Refining a minibinder against a ParE-like toxin

The target is a bacterial protein containing a ParE-like toxin domain, of the kind found in type II toxin-antitoxin systems.

Target sequence: MKKLVEKPLKNLFQEAVMDILTNPYCGQIKVGDLQGFWGYDIQYKGINYEIAYVIIENDDGSPQYVVFYMAGTRENFWNEIKRYLR

The starting design is a 93-residue minibinder: DDDYFILKKVPILFASIGGAQVRIYRFKVENKSGNSLEVVLKIVTKDGRADVKIKFIEGGKEEVLEFENISEEELREIMKSVLSVLFDFSLEQ

A model of the two together, with the target as the first chain:
């Protein structure tokens, strides 16, 4: 049986999602063409993966909900986000 | 597209009442057949302890799990289990 899911990487993604859900501001705010997005970097076996998300705030500045767009490797990642937004 | 994340929009309610913090997460995922699973996760923390209520909603059926006065480590493991259930559901045919 061959699955894409490597348990250590899956665990890292789950921990990252938990961090974001606990404190949405723990990632890095993006700039330029990606203004409005947040990113959470995950490194595994020399490869950088990234979770892209947006924080929607209440009027008082507190988080109302988080929108997760993608998780993937950095090479195709932001191009896929831009395509998804069309 | 096995590398893409399946969670899309997660509503979160944050509140603070009497020294307790309340968080309510609403997860919704669809599997490859178009069936959906909704999970409502309510967490109340105070003084390093937590009460957790989990509601699983599938096809109009509802199941509830509750945990009282658990540690932060136990809470973390429960949240990881919820995420695993959501991931596994999204991969079903």
């Amino acid at each position: 049986m061959k699955k894409l899911v490597e348990k250590p990487l899956k665990n890292l993604f789950q921990e990252a999602v938990m961090d974001i859900l606990t404190n949405p501001y723990c990632g890095q705010i993006k700039v330029g063409d990606l203004q409005g997005f947040w990113g959470y970097d995950i490194q595994y076996k020399g490869i950088n993966y990234e979770i892209a998300y947006v924080i929607i705030e209440n009027d008082d500045g507190s988080p109302q909900y988080v929108v997760f767009y993608m998780a993937g490797t950095r090479e195709n990642f932001w191009n896929e986000i831009k395509r998804y937004l069309r | 597209d096995d590398d893409y994340f399946i969670l899309k929009k997660v509503p979160i309610l944050f509140a603070s009442i009497g020294g307790a913090q309340v968080r309510i997460y609403r997860f919704k995922v669809e599997n490859k057949s178009g069936n959906s699973l909704e999970v409502v996760l309510k967490i109340v923390t105070k003084d390093g302890r937590a009460d957790v209520k989990i509601k699983f909603i599938e096809g109009g059926k509802e199941e509830v799990l509750e945990f009282e006065n658990i540690s932060e480590e136990e809470l973390r493991e429960i949240m990881k289990s919820v995420l695993s259930v959501l991931f596994d559901f999204s991969l079903e045919q």

The site combines a target strand, running from Q64 to A71, with a neighboring helix that presents K10, Q14, E15, V17, M18 and L21. The binder lays its first strand alongside the target strand and rests its own helix against the target helix. All structures here are predictions, and every verdict on binding is calculated from them rather than measured.

Each design makes one or more swaps in the template, meaning the best design so far, and is compared with it. Swaps always refer to binder residues.

The first design combines D2N and K9V and is expected to be a stronger binder than the start. Position 2 lies in a loop with no lasting hold on the target either way. On the first strand, K9 lies against target Y65, whereas valine only grazes L21 and Y65 through V67. These contacts do not explain the gain, though valine's preference for strands may contribute. Both swaps enter the template.

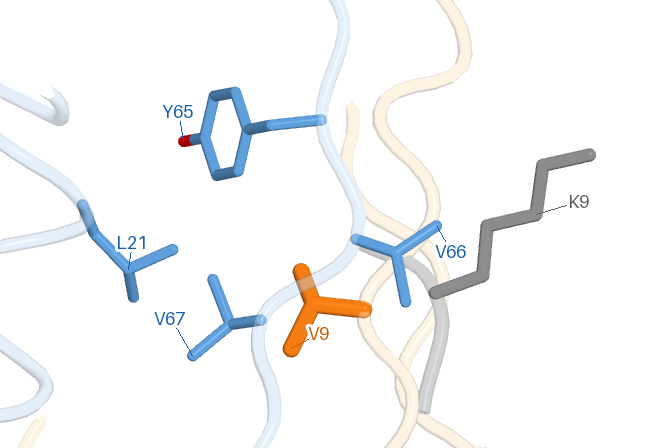
K9V near target L21, Y65, V66 and V67, with the old side chain gray, the new one orange and target residues blue. Only one of the repeated predictions is pictured each time, with dashes for its possible hydrogen bonds; the discussion ignores those that don't recur across predictions.

R76K, in the binder's helix, scores about level with the template. Lysine, like arginine, forms a salt bridge with target E15 and leans on M18, so either long, positive side chain seems to serve. The template keeps R76.

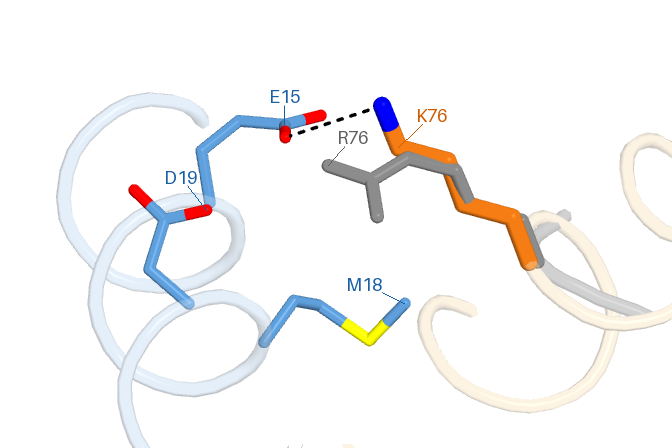
R76K with target E15, M18 and D19.

Y4F, K8L and I12L together are predicted to improve binding. All lie on the first strand, and the binder settles into a different position. Y4 touches target M70 and F77, while F4 nestles among V5, F13 and A71 and makes a backbone hydrogen bond with G72. Position 8 trades target Y84 for the hydrophobic F68 and M70, bonding to the F68 backbone. L12 meets target V66 and bonds to the Q64 backbone, where I12 has no persistent contact. Binder I6 also gains a backbone bond with target M70. Fuller pairing of the two strands probably explains the gain, though no swap can be credited alone. All three are carried forward.

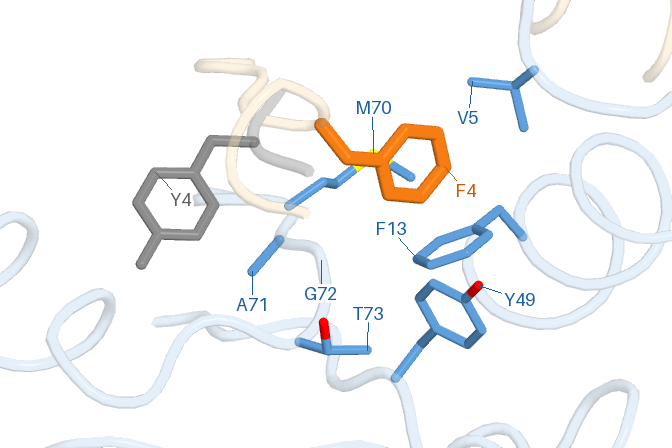
Y4F with target V5, F13, Y49, M70, A71, G72 and T73.

With V10L, the design is expected to be a weaker binder. V10 sits against target L21 and F68 and makes a backbone hydrogen bond with V66. Leucine retains only a touch on V66. Equally hydrophobic but longer, it appears to fit this spot less well, and valine stays.

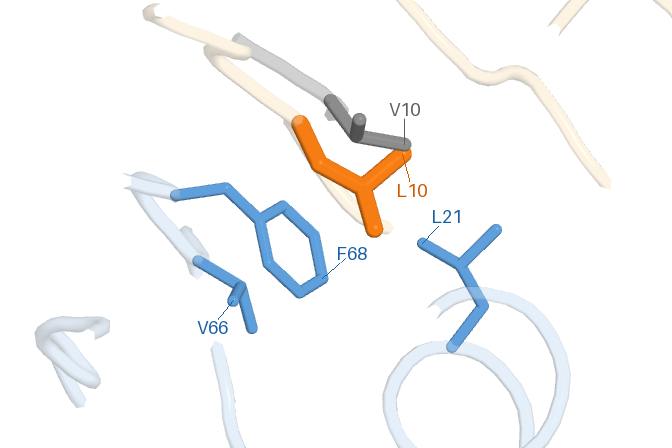
V10L with target L21, V66 and F68.

The calculation disfavors the combination of I6F, I24T and M79F. I6 lies against target M70 and bonds to its backbone, whereas phenylalanine merely brushes F68. Position 24, on the second strand, is clear of the target before and after. In the helix, F79 keeps methionine's contact with target M18 and adds L21. Lost strand pairing is a plausible cost, though the swaps are not separated, and none is kept.

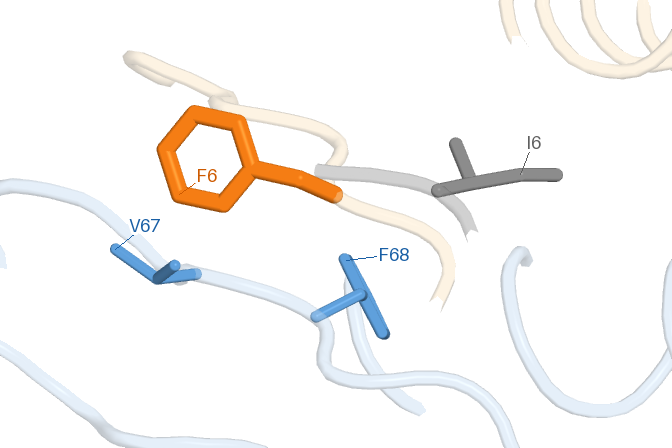
I6F with target V67 and F68, the old binder laid onto the new pose.

V10W with Q93Y scores below the template. Tryptophan gives up valine's hold on target L21, V66 and F68 and rests on Q64 instead. The binder moves, and its I6 loses the bond to target M70. At the tail, position 93 goes from grazing target K2 to no regular contact. As with leucine, a larger residue at position 10 seems hard to accommodate, and the design is dropped.

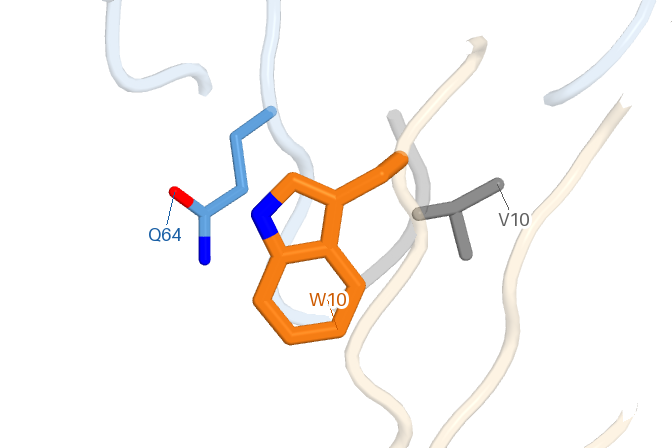
V10W beside target Q64, the old binder laid onto the new pose.

Y25F, on the second strand, is predicted to be harmful. Both rings lie against target L21, so the swap removes only a hydroxyl. In some models, including the starting one, Y25 hydrogen-bonds to the L21 backbone. Losing that option may matter, but the bond comes and goes, so the explanation is tentative. Tyrosine remains.

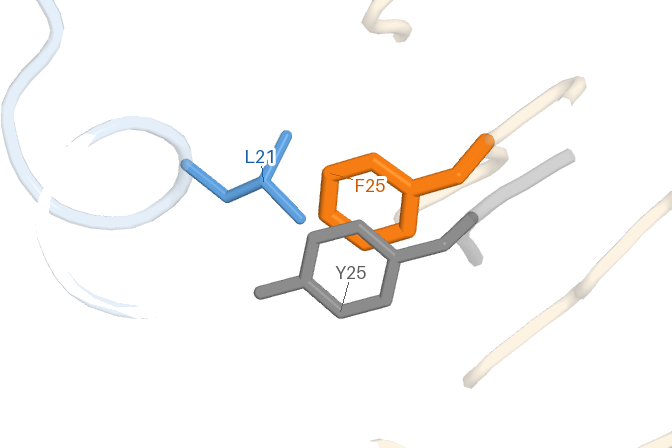
Y25F beside target L21.

Pairing L7K with F87H is predicted to impair binding. On the strand, L7 touches target Y69, while lysine turns to target Y84. In the helix, F87 contacts target V5 and K10, but histidine only skims K10. The bond between binder I6 and target M70 also goes. Both swaps put polar groups in place of hydrophobic ones, either could be responsible, and neither is adopted.

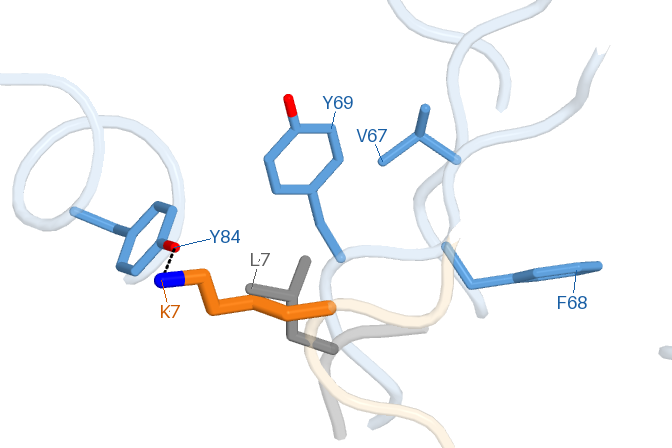
L7K with target V67, F68, Y69 and Y84.

A design with L8Y and L83Y scores far below the template. L8 normally meets target F68 and M70, and L83 sits against Q14, V17 and M18 on the target helix. With the tyrosines, the prediction cannot place the binder reliably, so no new contacts can be read. One or both rings may be too bulky for these spaces. The leucines stay.

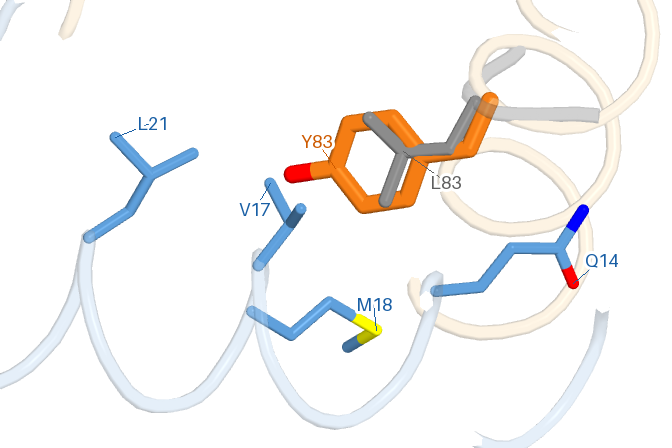
L83Y with target Q14, V17, M18 and L21.

F5K, I6Y and Q21K together are disfavored by the calculation. In the template, F5 touches target Y69 and Y84 while I6 bonds to the M70 backbone. Now the roles are exchanged, with K5 bonding to M70 and Y6 meeting the two target tyrosines. This suggests that the strand has slipped by a residue here as the binder repositions. Binder position 21 stays off the interface. The template is unchanged.

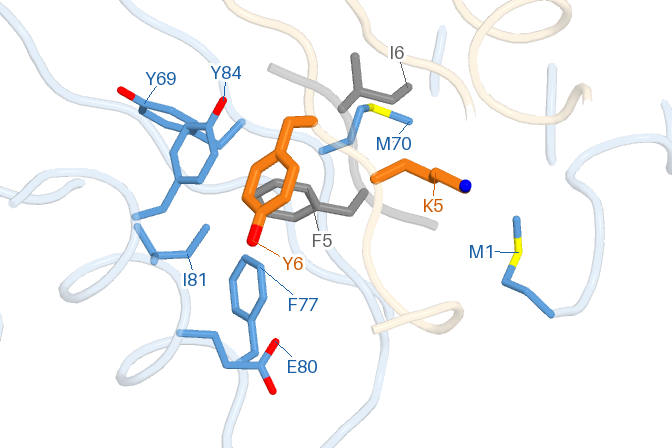
F5K and I6Y with target M1, Y69, M70, F77, E80, I81 and Y84.

P11K is expected to make a much stronger binder. Proline and lysine both lie against target Y65, and the neighboring binder L12 now reaches Y65 too, a small change for so large an effect. Proline has no backbone NH and suits strands poorly, so replacing it may let this stretch pair more comfortably. Lysine's long, positively charged side chain is also a good partner for an aromatic ring. K11 joins the template.

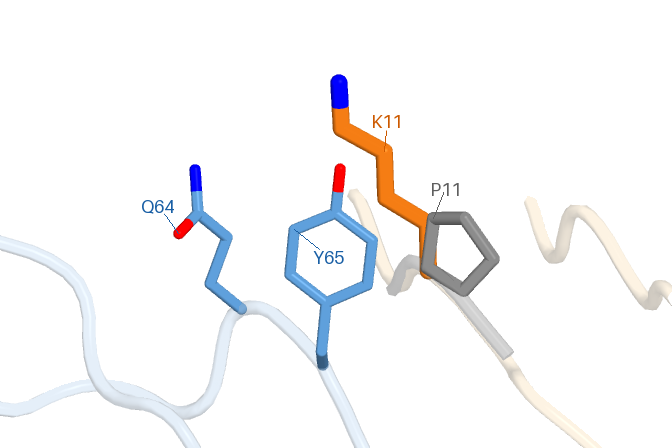
P11K with target Q64 and Y65.

The set K11D, L12I and D88E scores far below this template. Aspartate still touches target Y65. I12 keeps the Q64 backbone bond and the V66 contact but loses Y65, and E88 preserves the salt bridge with target K10. Farther along the strand, binder F4 loses its bond to G72. A short, negative residue that disfavors strands is a reasonable suspect at position 11, but it is not tested alone. All three swaps are discarded.

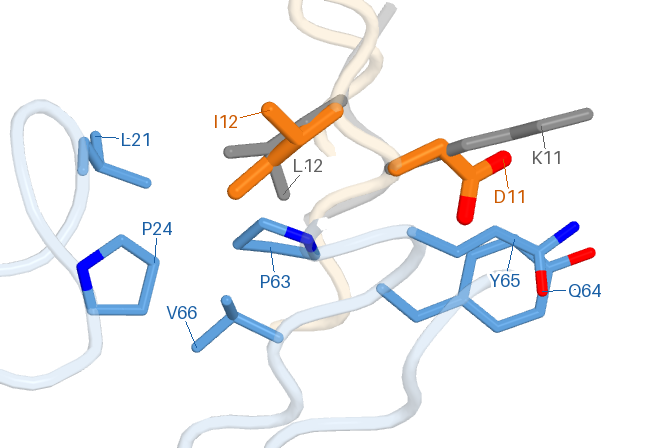
L12I and K11D with target L21, P24, P63, Q64, Y65 and V66.

On its own, F87Q is predicted to impair binding. In the current template, F87 fits among target L4, F13, Q14 and M70, where the target's helices and strand meet. Glutamine makes only glancing contact with K10, and binder F4 loses its hold on M70 and G72. New hydrogen bonds elsewhere do not compensate, which suggests that this hollow needs a large hydrophobic group. F87 is retained.

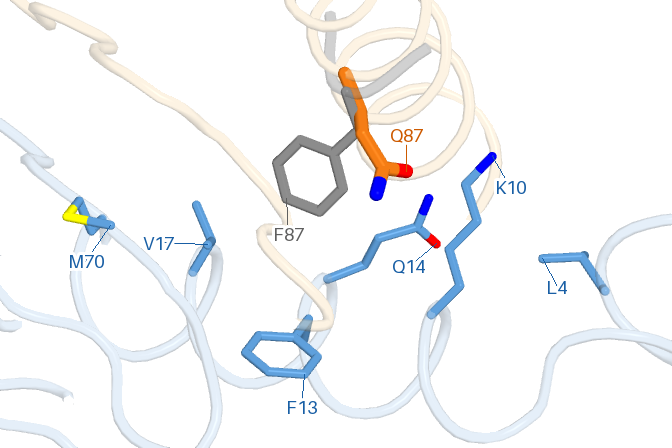
F87Q with target L4, K10, F13, Q14, V17 and M70.

K11R is predicted to be harmless, with no clear gain. Arginine lies against target Y65 just as lysine does, consistent with the position suiting long, positive side chains generally. The template keeps lysine.

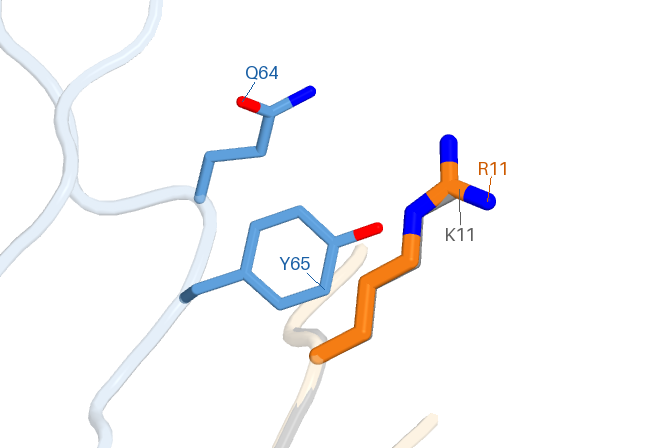
K11R with target Q64 and Y65.

Made in the current template, R76K scores about the same as its parent. The salt bridge to target E15 and the contact with M18 again survive, so the two residues look interchangeable here. Arginine stays.

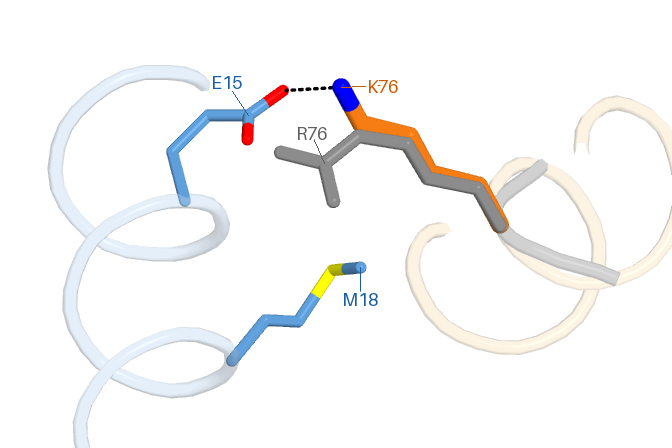
R76K with target E15 and M18.

D3Q leaves predicted binding essentially unchanged. In the loop ahead of the first strand, aspartate grazes target K3, and glutamine grazes L4 and G72. Such marginal contacts probably contribute little, and the swap is not taken up.

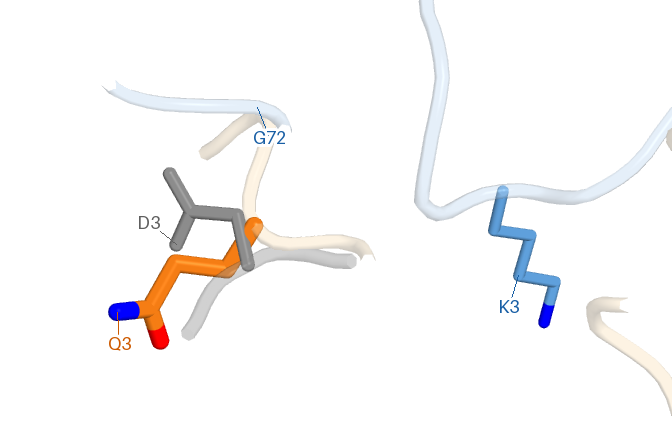
D3Q with target K3 and G72.

I6F combined with V22I is expected to give a weaker binder. F6 rests on target F68, abandoning isoleucine's contact and backbone bond with M70, and binder F4 loses its bond to G72. Position 22, on the second strand, does not engage the target in either form. That makes the ring at position 6 the likelier cause, and neither swap is kept.

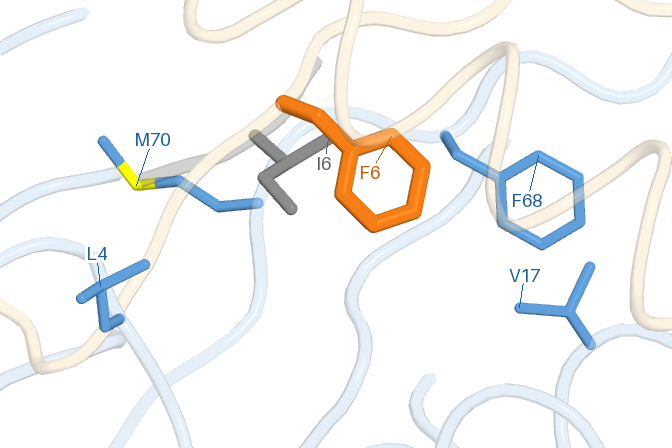
I6F with target L4, V17, F68 and M70.

The calculation disfavors I6Y, K11R and F56Y as a group. Y6 lets go of target M70 and only brushes F68 and Y69, and the bond from binder F4 to G72 is again lost. R11 keeps the contact with target Y65 and is neutral when tried alone, while position 56, on the fourth strand, stays away from the target. Suspicion again falls on an aromatic residue at position 6. The template stands.

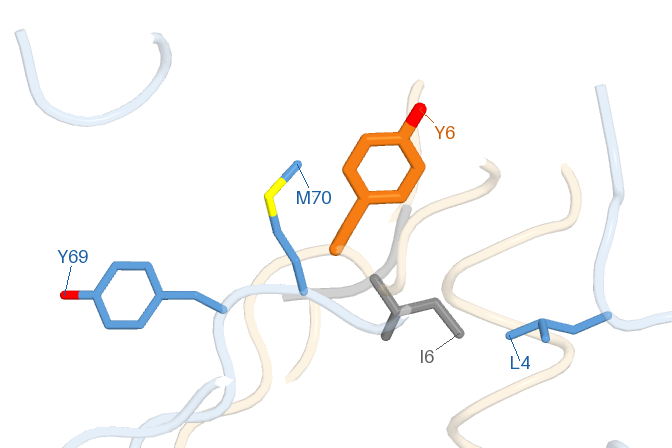
I6Y with target L4, Y69 and M70.

I6A, L7A and S84M together are predicted to be very harmful. A6 loses target M70 and scarcely reaches Y69, while A7 keeps target Y84 but loses Y69. In the helix, the hydrogen bond from S84 to target K10 gives way to methionine lying against K10 and Q14. Binder L83 and F87 both lose touch with Q14. The strand has probably shed too much hydrophobic surface, and methionine may crowd the helices, but these effects cannot be told apart. The design is set aside.

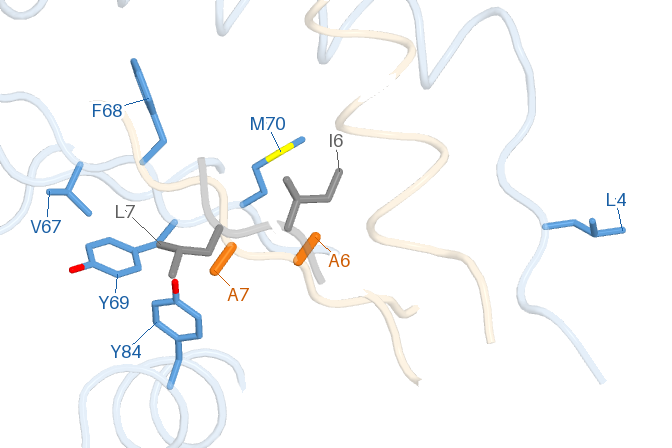
L7A and I6A with target L4, V67, F68, Y69, M70 and Y84.

The best design overall is the template that results from P11K, carrying D2N, Y4F, K8L, K9V, P11K and I12L. It scores far above the start, and its interface is predicted with confidence.

Final sequence: DNDFFILLVVKLLFASIGGAQVRIYRFKVENKSGNSLEVVLKIVTKDGRADVKIKFIEGGKEEVLEFENISEEELREIMKSVLSVLFDFSLEQ

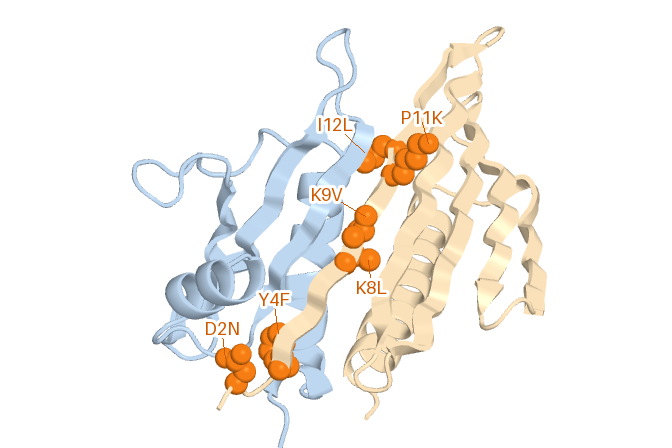
The whole final complex, with the target pale blue, the binder pale orange and the side chains that differ from the start as orange spheres.

Against this target, the predictions favor a continuous binder strand whose positions 4, 6, 8, 10 and 12 make backbone bonds with target G72, M70, F68, V66 and Q64, respectively. The best-scoring side chains there are hydrophobic and closely sized: phenylalanine at 4, isoleucine at 6, leucine at 8 and 12, and valine at 10. Between them, hydrophobic residues at 5, 7 and 9 cover target Y84, Y69 and V67, and lysine or arginine at 11 lies against Y65.

On the rest of the binder, the predictions favor tyrosine at 25 against target L21, leucine at 83 against the target helix, and a large hydrophobic ring at 87 near target F13 and M70. Complementary charges flank these contacts, with arginine or lysine at 76 and lysine at 80 facing target E15, and an acidic residue at 88 facing target K10.

The calculations argue against proline at binder position 11, larger residues at 10, a polar residue at 87 and removing the hydroxyl at 25. On the less certain evidence of combined swaps, they also disfavor aromatic rings at 6, alanines at 6 and 7, aspartate at 11, and tyrosines at 8 and 83.